# Reshaping an antibody Fv against THA_332

The antibody covered a surface made largely of loops on THA_332, a putative regulatory protein from Thermosipho africanus. At its centre, a tyrosine and a glycine led into a basic stretch of arginine and lysine, with polar and hydrophobic side chains on the flanks.

Target sequence: MFGLINIGFGNVIAGDRIVAIVNPESAPLKRLKEDAKEEGKLIDATYGRKTRAILISDSNHIILSAIQPETIAQRFMQSFFEIEEQLDKIRRKG

Starting Fv: VH: QVQLVQSGAEVKKPGASVKVSCKASGYTFTSYGMHWVRQAPGQGLEWMGYIYPKTGETKYNEKFKGKATMTSDTSASTAYMELSSLRSDDTAVYYCARSQTIDDDEDYWGQGTTVTVSS VL: DIVMTQSPSTLSASVGDRVTITCKASQSVLNDLAWYQQKPGKAPKLLISDATKLQSGVPSRFSGSGSGTEFTLTISSLQPDDFATYFCQQDGDDVLTFGQGTKLEIK

Modelled complex:
């Protein structure tokens, strides 16, 4: 279970709705971006900065971030551990 | 051809304000962020902040909050940076620079605008 | 803010020398590190992005290395055109910071 994940400039995403985090250099970003834009499913959270990560949601939204995939992945892991810690406290009181 | 052309040199007295312009051409102005960088005489480069013309949203270096105001005019493809309550230590060259993006990773800077603040 | 510290502040070298300039970040910036060259009276010019990616039109004698907190710019055989001031700059946060600069002077 993941909470809200910061993807830059105060923008957050629902972590549980993300399927993949990919590097723009390893994907045909131009085509992916154009397809999502035509379907009204492109979310540009780069604020005109260099795209460093592409996040793909379970609703097939394409989310562009200026934050590195590794950093976003670390934020996912941190969110996961924080939630697991709270669940362990509830189970102990149980 | 991408160009960033800045307004000319300014000489101001302490307490005045100045508005530096940066006119962009050769690309879609609203698709790229615009940074402002300062360089005092004999000193290094200092990032002041930037504006995203598509939304008008800004991010400032905390040092320059209250001193600098960044705006843009999308119809004129021009970014502006206004410095208020000028002091002698605001004397510097001020650069605009366009952000790199996935669509264009080339580096583009304006020629610089010298602002001199003296009594 | 992420503090970027360059060393040395000034470097004297001769044409043909191999020179290195280092840049240290106060916290990890992964590979979000750029190197700029600036000549007197000119705007900075981007040499290297993403720690190691040489920009178009930049001579291959320039190279960048490092990740995390420590980075190096190397000029393998110094040419007369390379006497300038060099800056590192991090772009791993929405607040960008430059190193203080390294002036490369002819010996």

Binder residues always carry VH or VL here, and all others belong to the target. Numbering is sequential along each chain and follows no antibody scheme.

At the start, VH Y50, VH Y52 and VH E57 lay against the target's Y47–R49 loop, while VH I102 reached P24, L29 and T51. The light chain supplied negative charge, pairing VL D32 with R52, VL D50 with K50, and VL D91 with R49 and R52.

All structures were predicted, and each outcome came from comparing computed interfaces, with nothing measured. Every mutant was built on the best design so far, called the parent.

## VH I102Y and VL D94E

With VH I102Y and VL D94E, the modelled interface improved slightly. The tyrosine kept the isoleucine's contacts, extended to E25 and hydrogen-bonded to the P24 backbone. Where VL D94 had only grazed F9 and R49, the longer glutamate rested against F9 and made backbone-mediated hydrogen bonds with both. Extra reach may have helped at either site, and both substitutions were carried forward.

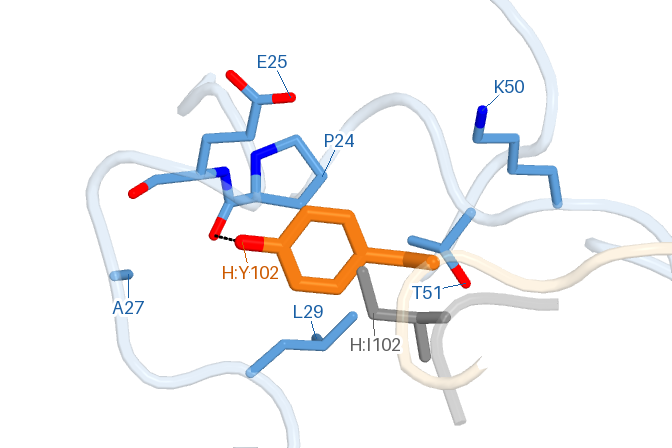
VH I102Y, with the old side chain in gray, the new one in orange, and target residues including P24, E25, L29 and T51 in blue. Here and below, any dashes link polar atoms that lie close in one sampled model; the text goes by what most predictions agree on, which may be fewer bonds.

## VH Y102A and VL N31Q

Combining VH Y102A with VL N31Q left the modelled interface about the same, so the parent stayed. Alanine gave up all the tyrosine's contacts, while VL Q31 merely brushed E25, replacing an asparagine with no stable partner in this parent. Losing a whole ring so cheaply suggested that the patch around P24 contributed little.

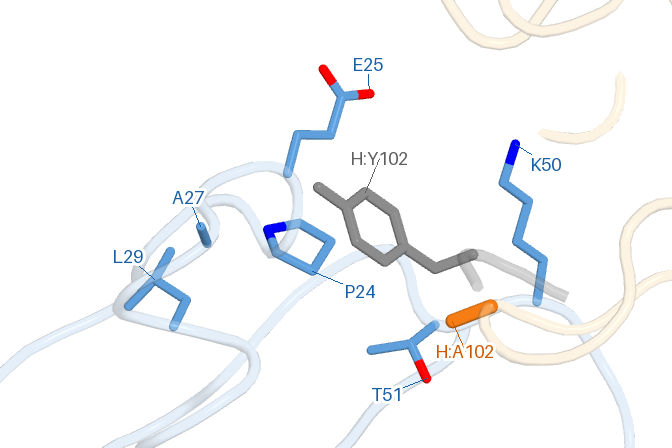
VH Y102A beside target P24, E25, L29 and T51.

## VL D93W

VL D93W made no appreciable difference to the modelled interface and was not kept. Both residues hydrogen-bonded to R49 through the backbone, and the indole found nothing to lie against. Elsewhere, small gains and losses appeared to balance, including a new salt bridge from VL K53 to E25 and a lost bond from VH Y102 to P24.

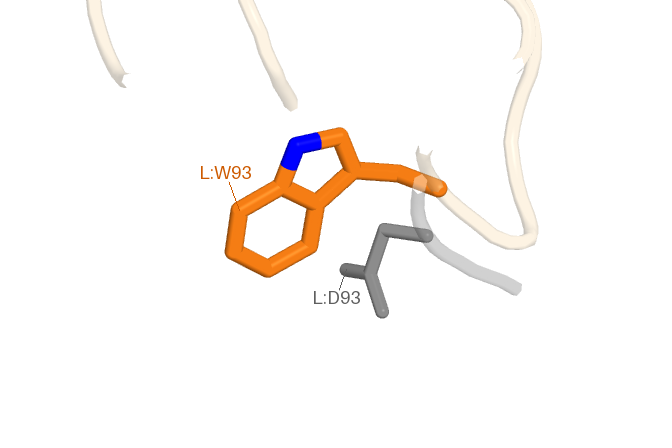
VL D93W, with no target residue near enough to be drawn.

## VH Y52E and VL D32V

The modelled interface deteriorated with VH Y52E and VL D32V, and the pair was dropped. In the parent, VH Y52 covered Y47 and G48, while VL D32 formed a salt bridge with R52 and a hydrogen bond with Q68. The mutant could not be placed reliably on the target. Glutamate lacks a flat aromatic face and valine lacks a polar side chain, so either could have been responsible.

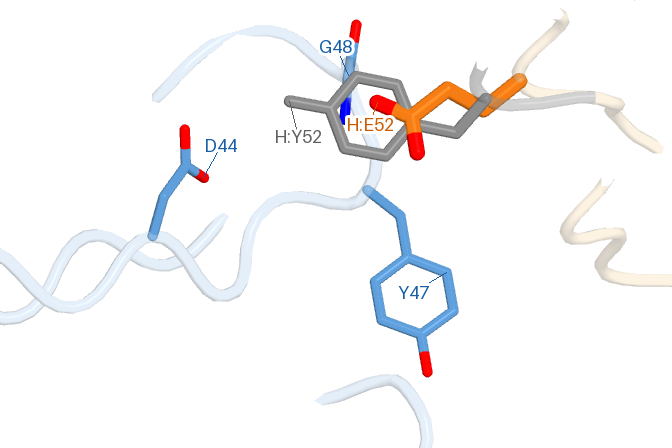
VH Y52E near target D44, Y47 and G48.

## VL D32E

After VL D32E alone, the modelled interface was essentially unchanged. Glutamate preserved the salt bridge to R52 and the hydrogen bond to Q68, adding some packing against the latter. The site seemed to have room for another methylene but little use for it, and the parent kept its aspartate.

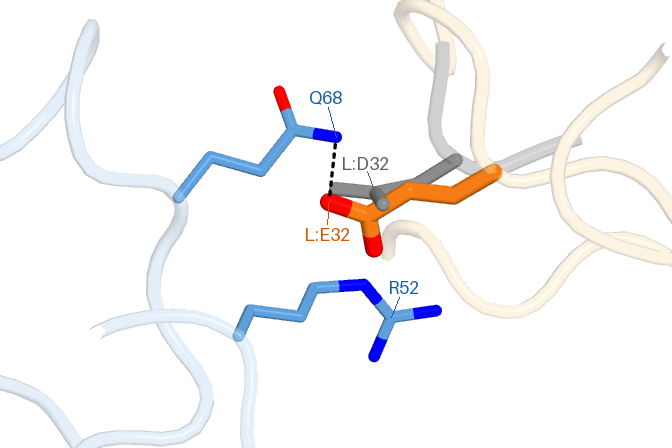
VL D32E with target R52 and Q68.

## VH Y52L and VL E94Q

VH Y52L together with VL E94Q caused the modelled interface to deteriorate, and neither was retained. The old residues had engaged Y47 and G48 from VH, and F9 and R49 from VL, but the new arrangement was too uncertain to read. This second setback on replacing VH Y52 suggested that its ring mattered, although the lost charge at VL 94 could also have contributed.

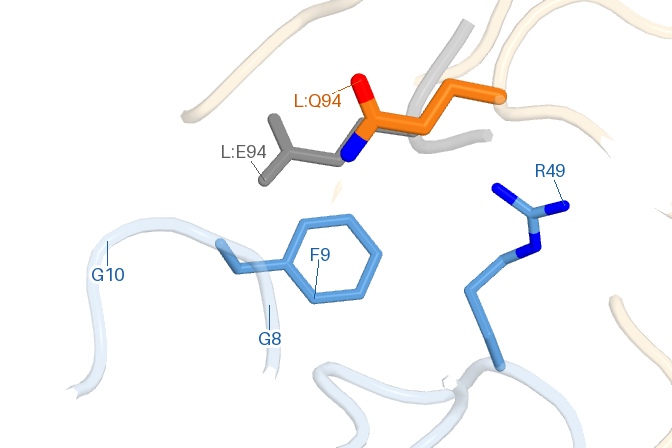
VL E94Q alongside target G8, F9, G10 and R49.

## VH S99D and VH Y102R

A slight improvement in the modelled interface followed VH S99D and VH Y102R. Serine had scarcely reached G48 and R49, whereas aspartate formed a salt bridge with R49. The arginine left the P24 patch and lay against K50. The whole Fv shifted, bringing VH K59 onto F9 and separating VH D103 from K33. Another acid beside R49 was a plausible source of the gain, though it was never tested alone. This mutant became the parent.

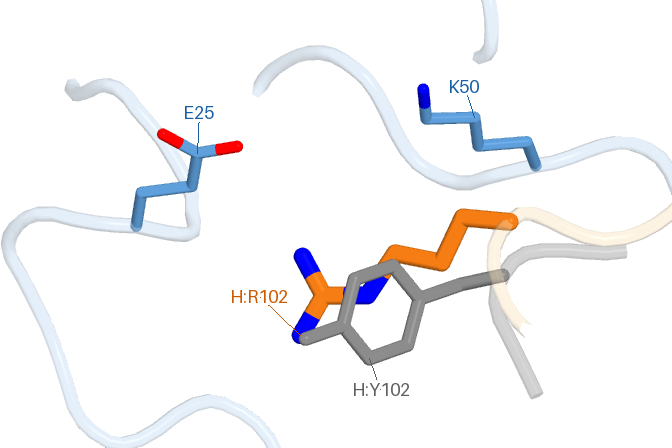
VH Y102R near target E25 and K50, with the old binder superimposed on the new pose.

## VH H35W

The modelled interface probably deteriorated with VH H35W, and histidine was retained. Neither side chain made more than glancing contact with R49, but the salt bridges from VL D32 to R52 and from VL D50 to K50 disappeared. The bulky indole may have disturbed the fit indirectly.

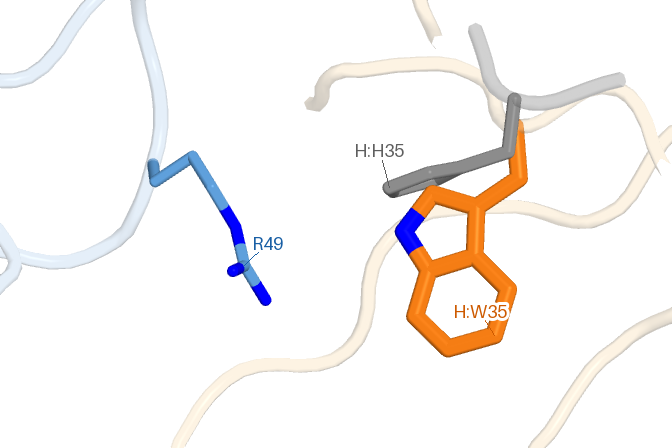
VH H35W next to target R49.

## VH R102F and VL D32N

For VH R102F with VL D32N, the modelled interface held roughly level, and the parent stood. Phenylalanine kept the contact with K50 and added P24, E25 and L29. Asparagine still touched R52 and hydrogen-bonded to Q68, but a neutral amide could not maintain the salt bridge. VL D91 also lost its bridge to R49. Added packing may have offset the lost charge pairs, or neither mattered much.

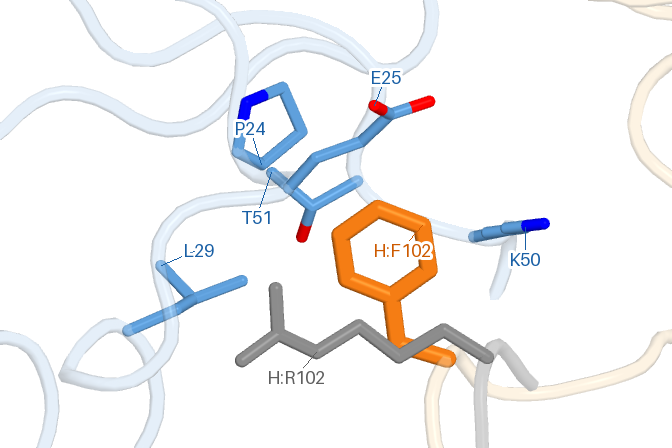
VH R102F among target P24, E25, L29 and K50, with the old binder superimposed on the new pose.

## VL L30R and VL D32Y

VL L30R and VL D32Y produced no clear change in the modelled interface and were set aside. Leucine had touched Q68 and E70, and arginine exchanged the Q68 contact for a salt bridge with E70. Tyrosine lay against R52 and Q68, bonding to the R52 backbone in place of the aspartate's polar interactions. With the bridge from VL D91 to R49 also gone, this looked like an even trade.

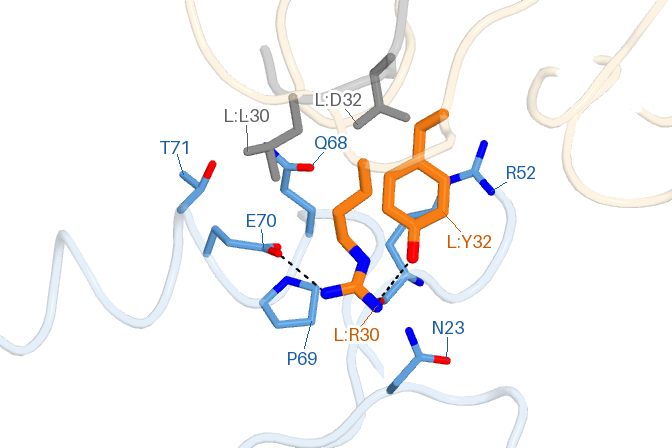
VL D32Y and VL L30R with target R52, Q68, P69 and E70.

## VL N31H and VL D91W

When VL N31H and VL D91W were introduced, the modelled interface deteriorated, so both were discarded. In the parent, VL N31 hydrogen-bonded to Q68 and VL D91 bridged R49 and R52. No dependable placement emerged for the mutant. Replacing a small acid between arginines with a large neutral ring seemed the likelier cause, since VL 31 had earlier accepted glutamine, but the histidine could not be ruled out.

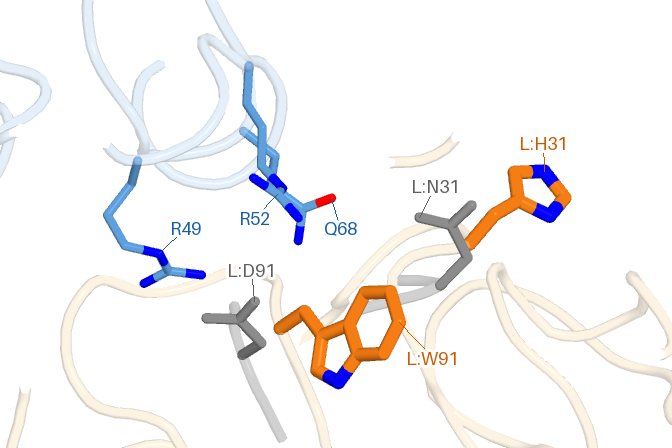
VL D91W and VL N31H near target R49, R52 and Q68.

## VH E57W and VL L30S

The mutant carrying VH E57W and VL L30S had a modelled interface comparable to the parent's and was not adopted. Tryptophan kept the glutamate's contact with Y47 and reached F9, but VH K59 lost its own hold on F9. Serine stayed against Q68 while giving up E70. Contact appeared to have been redistributed to little effect.

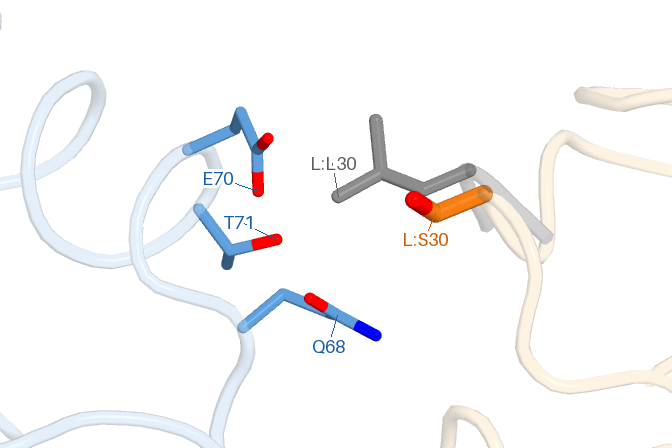
VL L30S beside target Q68, E70 and T71.

## VL E94D and VL L96M

With VL E94D and VL L96M, the modelled interface improved greatly, and both entered the parent. Aspartate, the original residue at VL 94, kept the contacts with G8 and F9 and made a hydrogen bond to the F9 backbone that glutamate no longer formed. Methionine, like leucine, only skimmed R49. Meanwhile VH D103 replaced VL D50 as the partner of K50, and VL D91 lost its salt bridge to R52.

The shorter acid may have suited the F9 loop once the Fv had shifted, which would fit its marginal contact at the start. Still, these modest changes did not explain the size of the gain, and neither substitution could be credited alone.

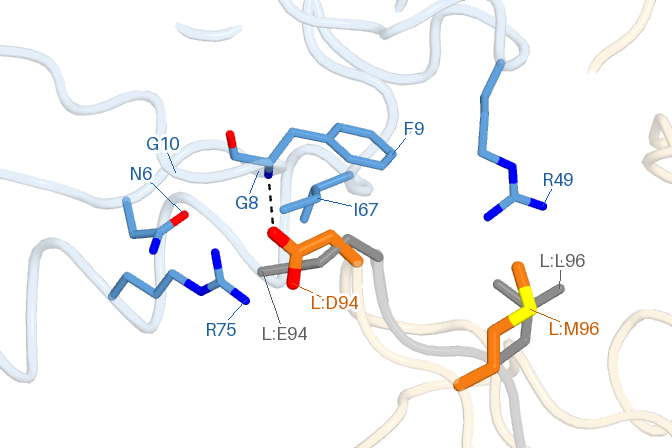
VL E94D and VL L96M with target residues including G8, F9, R49 and R75.

## VH E57L and VH R102P

Pairing VH E57L with VH R102P made the modelled interface deteriorate, and the parent was kept. Leucine held on to Y47 and added F9. Proline still touched K50 but lacked the salt bridge to E25 that arginine made in this parent, and VL D94 lost contact with G8. Because VH 102 had tolerated very different side chains, proline's restriction of the CDR-H3 backbone was a reasonable suspect, though an unproven one.

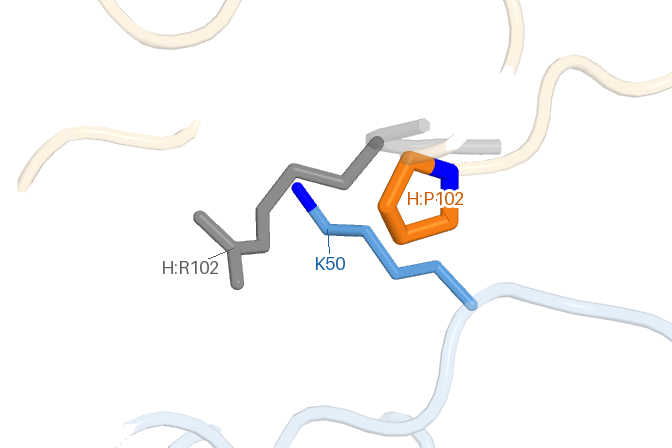
VH R102P beside target K50, with the old binder superimposed on the new pose.

## VL D32Q

The modelled interface was much the same after VL D32Q, which was not carried forward. Glutamine lost the salt bridge to R52 but lay against that residue and kept the hydrogen bond to Q68. As a lone substitution, it gave the clearest sign that the charge at VL 32 was dispensable.

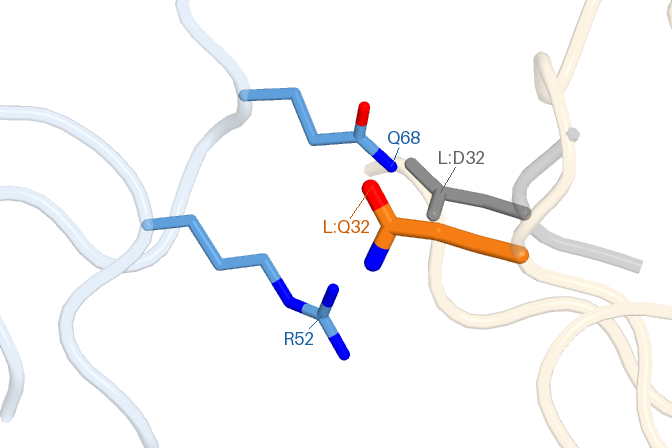
VL D32Q alongside target R52 and Q68.

## VH T101S

VH T101S improved the modelled interface and joined the parent. Threonine had made no persistent contact, whereas serine hydrogen-bonded to the K50 backbone, although the bridge from VH D103 to K50 was lost. Removing the methyl group may have let the loop settle more comfortably against the target. Threonine had made a similar bond in some mutants without a net gain, so the bond alone was probably not the whole explanation.

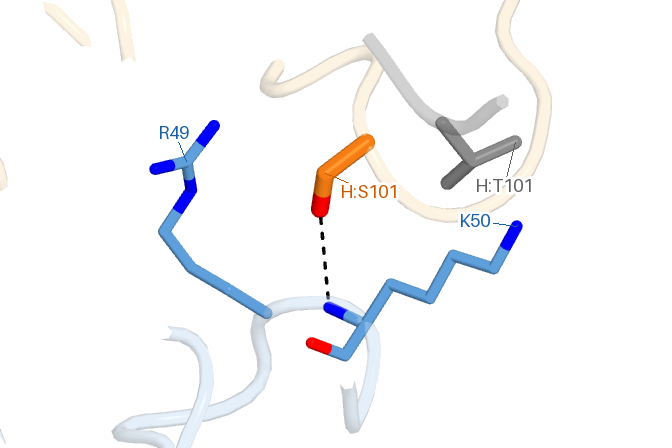
VH T101S near target R49 and K50.

## VH E57G

With VH E57G, the modelled interface neither improved nor deteriorated appreciably, and glutamate stayed. Glycine surrendered most of the contact with Y47, while VL D91 and VL M96 gained interactions with R49. Since tryptophan had also been tolerated, this side chain appeared to carry little weight.

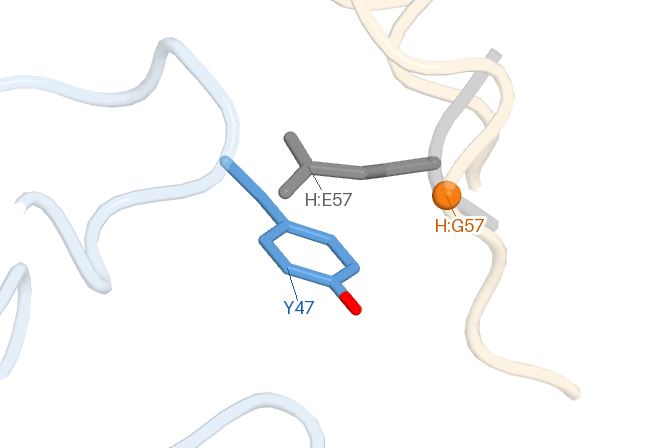
VH E57G next to target Y47.

## The resulting Fv and what the target favored

The best design was the parent established by VH T101S, and its confidently modelled interface was greatly improved over the start. It carried VH S99D, VH T101S, VH I102R and VL L96M, with VL 94 back at aspartate.

Final Fv: VH: QVQLVQSGAEVKKPGASVKVSCKASGYTFTSYGMHWVRQAPGQGLEWMGYIYPKTGETKYNEKFKGKATMTSDTSASTAYMELSSLRSDDTAVYYCARDQSRDDDEDYWGQGTTVTVSS VL: DIVMTQSPSTLSASVGDRVTITCKASQSVLNDLAWYQQKPGKAPKLLISDATKLQSGVPSRFSGSGSGTEFTLTISSLQPDDFATYFCQQDGDDVMTFGQGTKLEIK

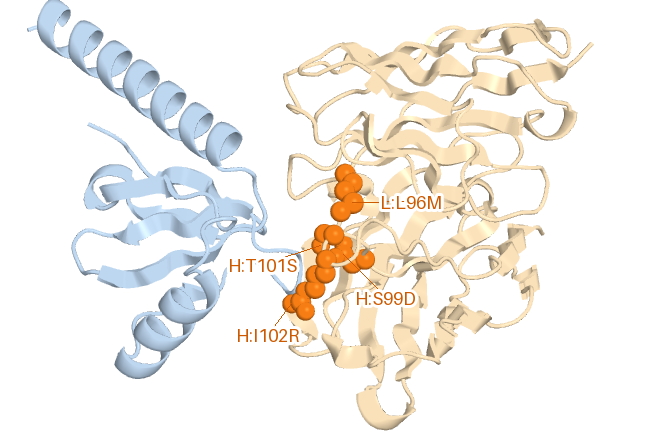
The whole final complex, with the target in pale blue, the binder in pale orange, and side chains that differ from the start as orange spheres.

The predictions favored a binder built around the target's Y47–R52 stretch. Acids at VH 99 and VL 91 met R49, tyrosines at VH 50 and VH 52 covered the Y47 loop, and a small hydroxyl side chain at VH 101 reached the K50 backbone. Against G8 and F9, the preferred residue was aspartate at VL 94, in combination with methionine at VL 96. Of the gains, only that from VH S101 was isolated.

VL 32 accepted varied hydrogen-bonding side chains facing R52 and Q68, charged or not. VH 57, VH 102, VL 30 and VL 93 were permissive, and extra bulk there offered little predicted benefit. The predictions argued against replacing VH Y52 or VL D91, and against valine at VL 32 or proline at VH 102, although each warning came from a paired substitution. Tryptophan at VH 35 was probably also best avoided.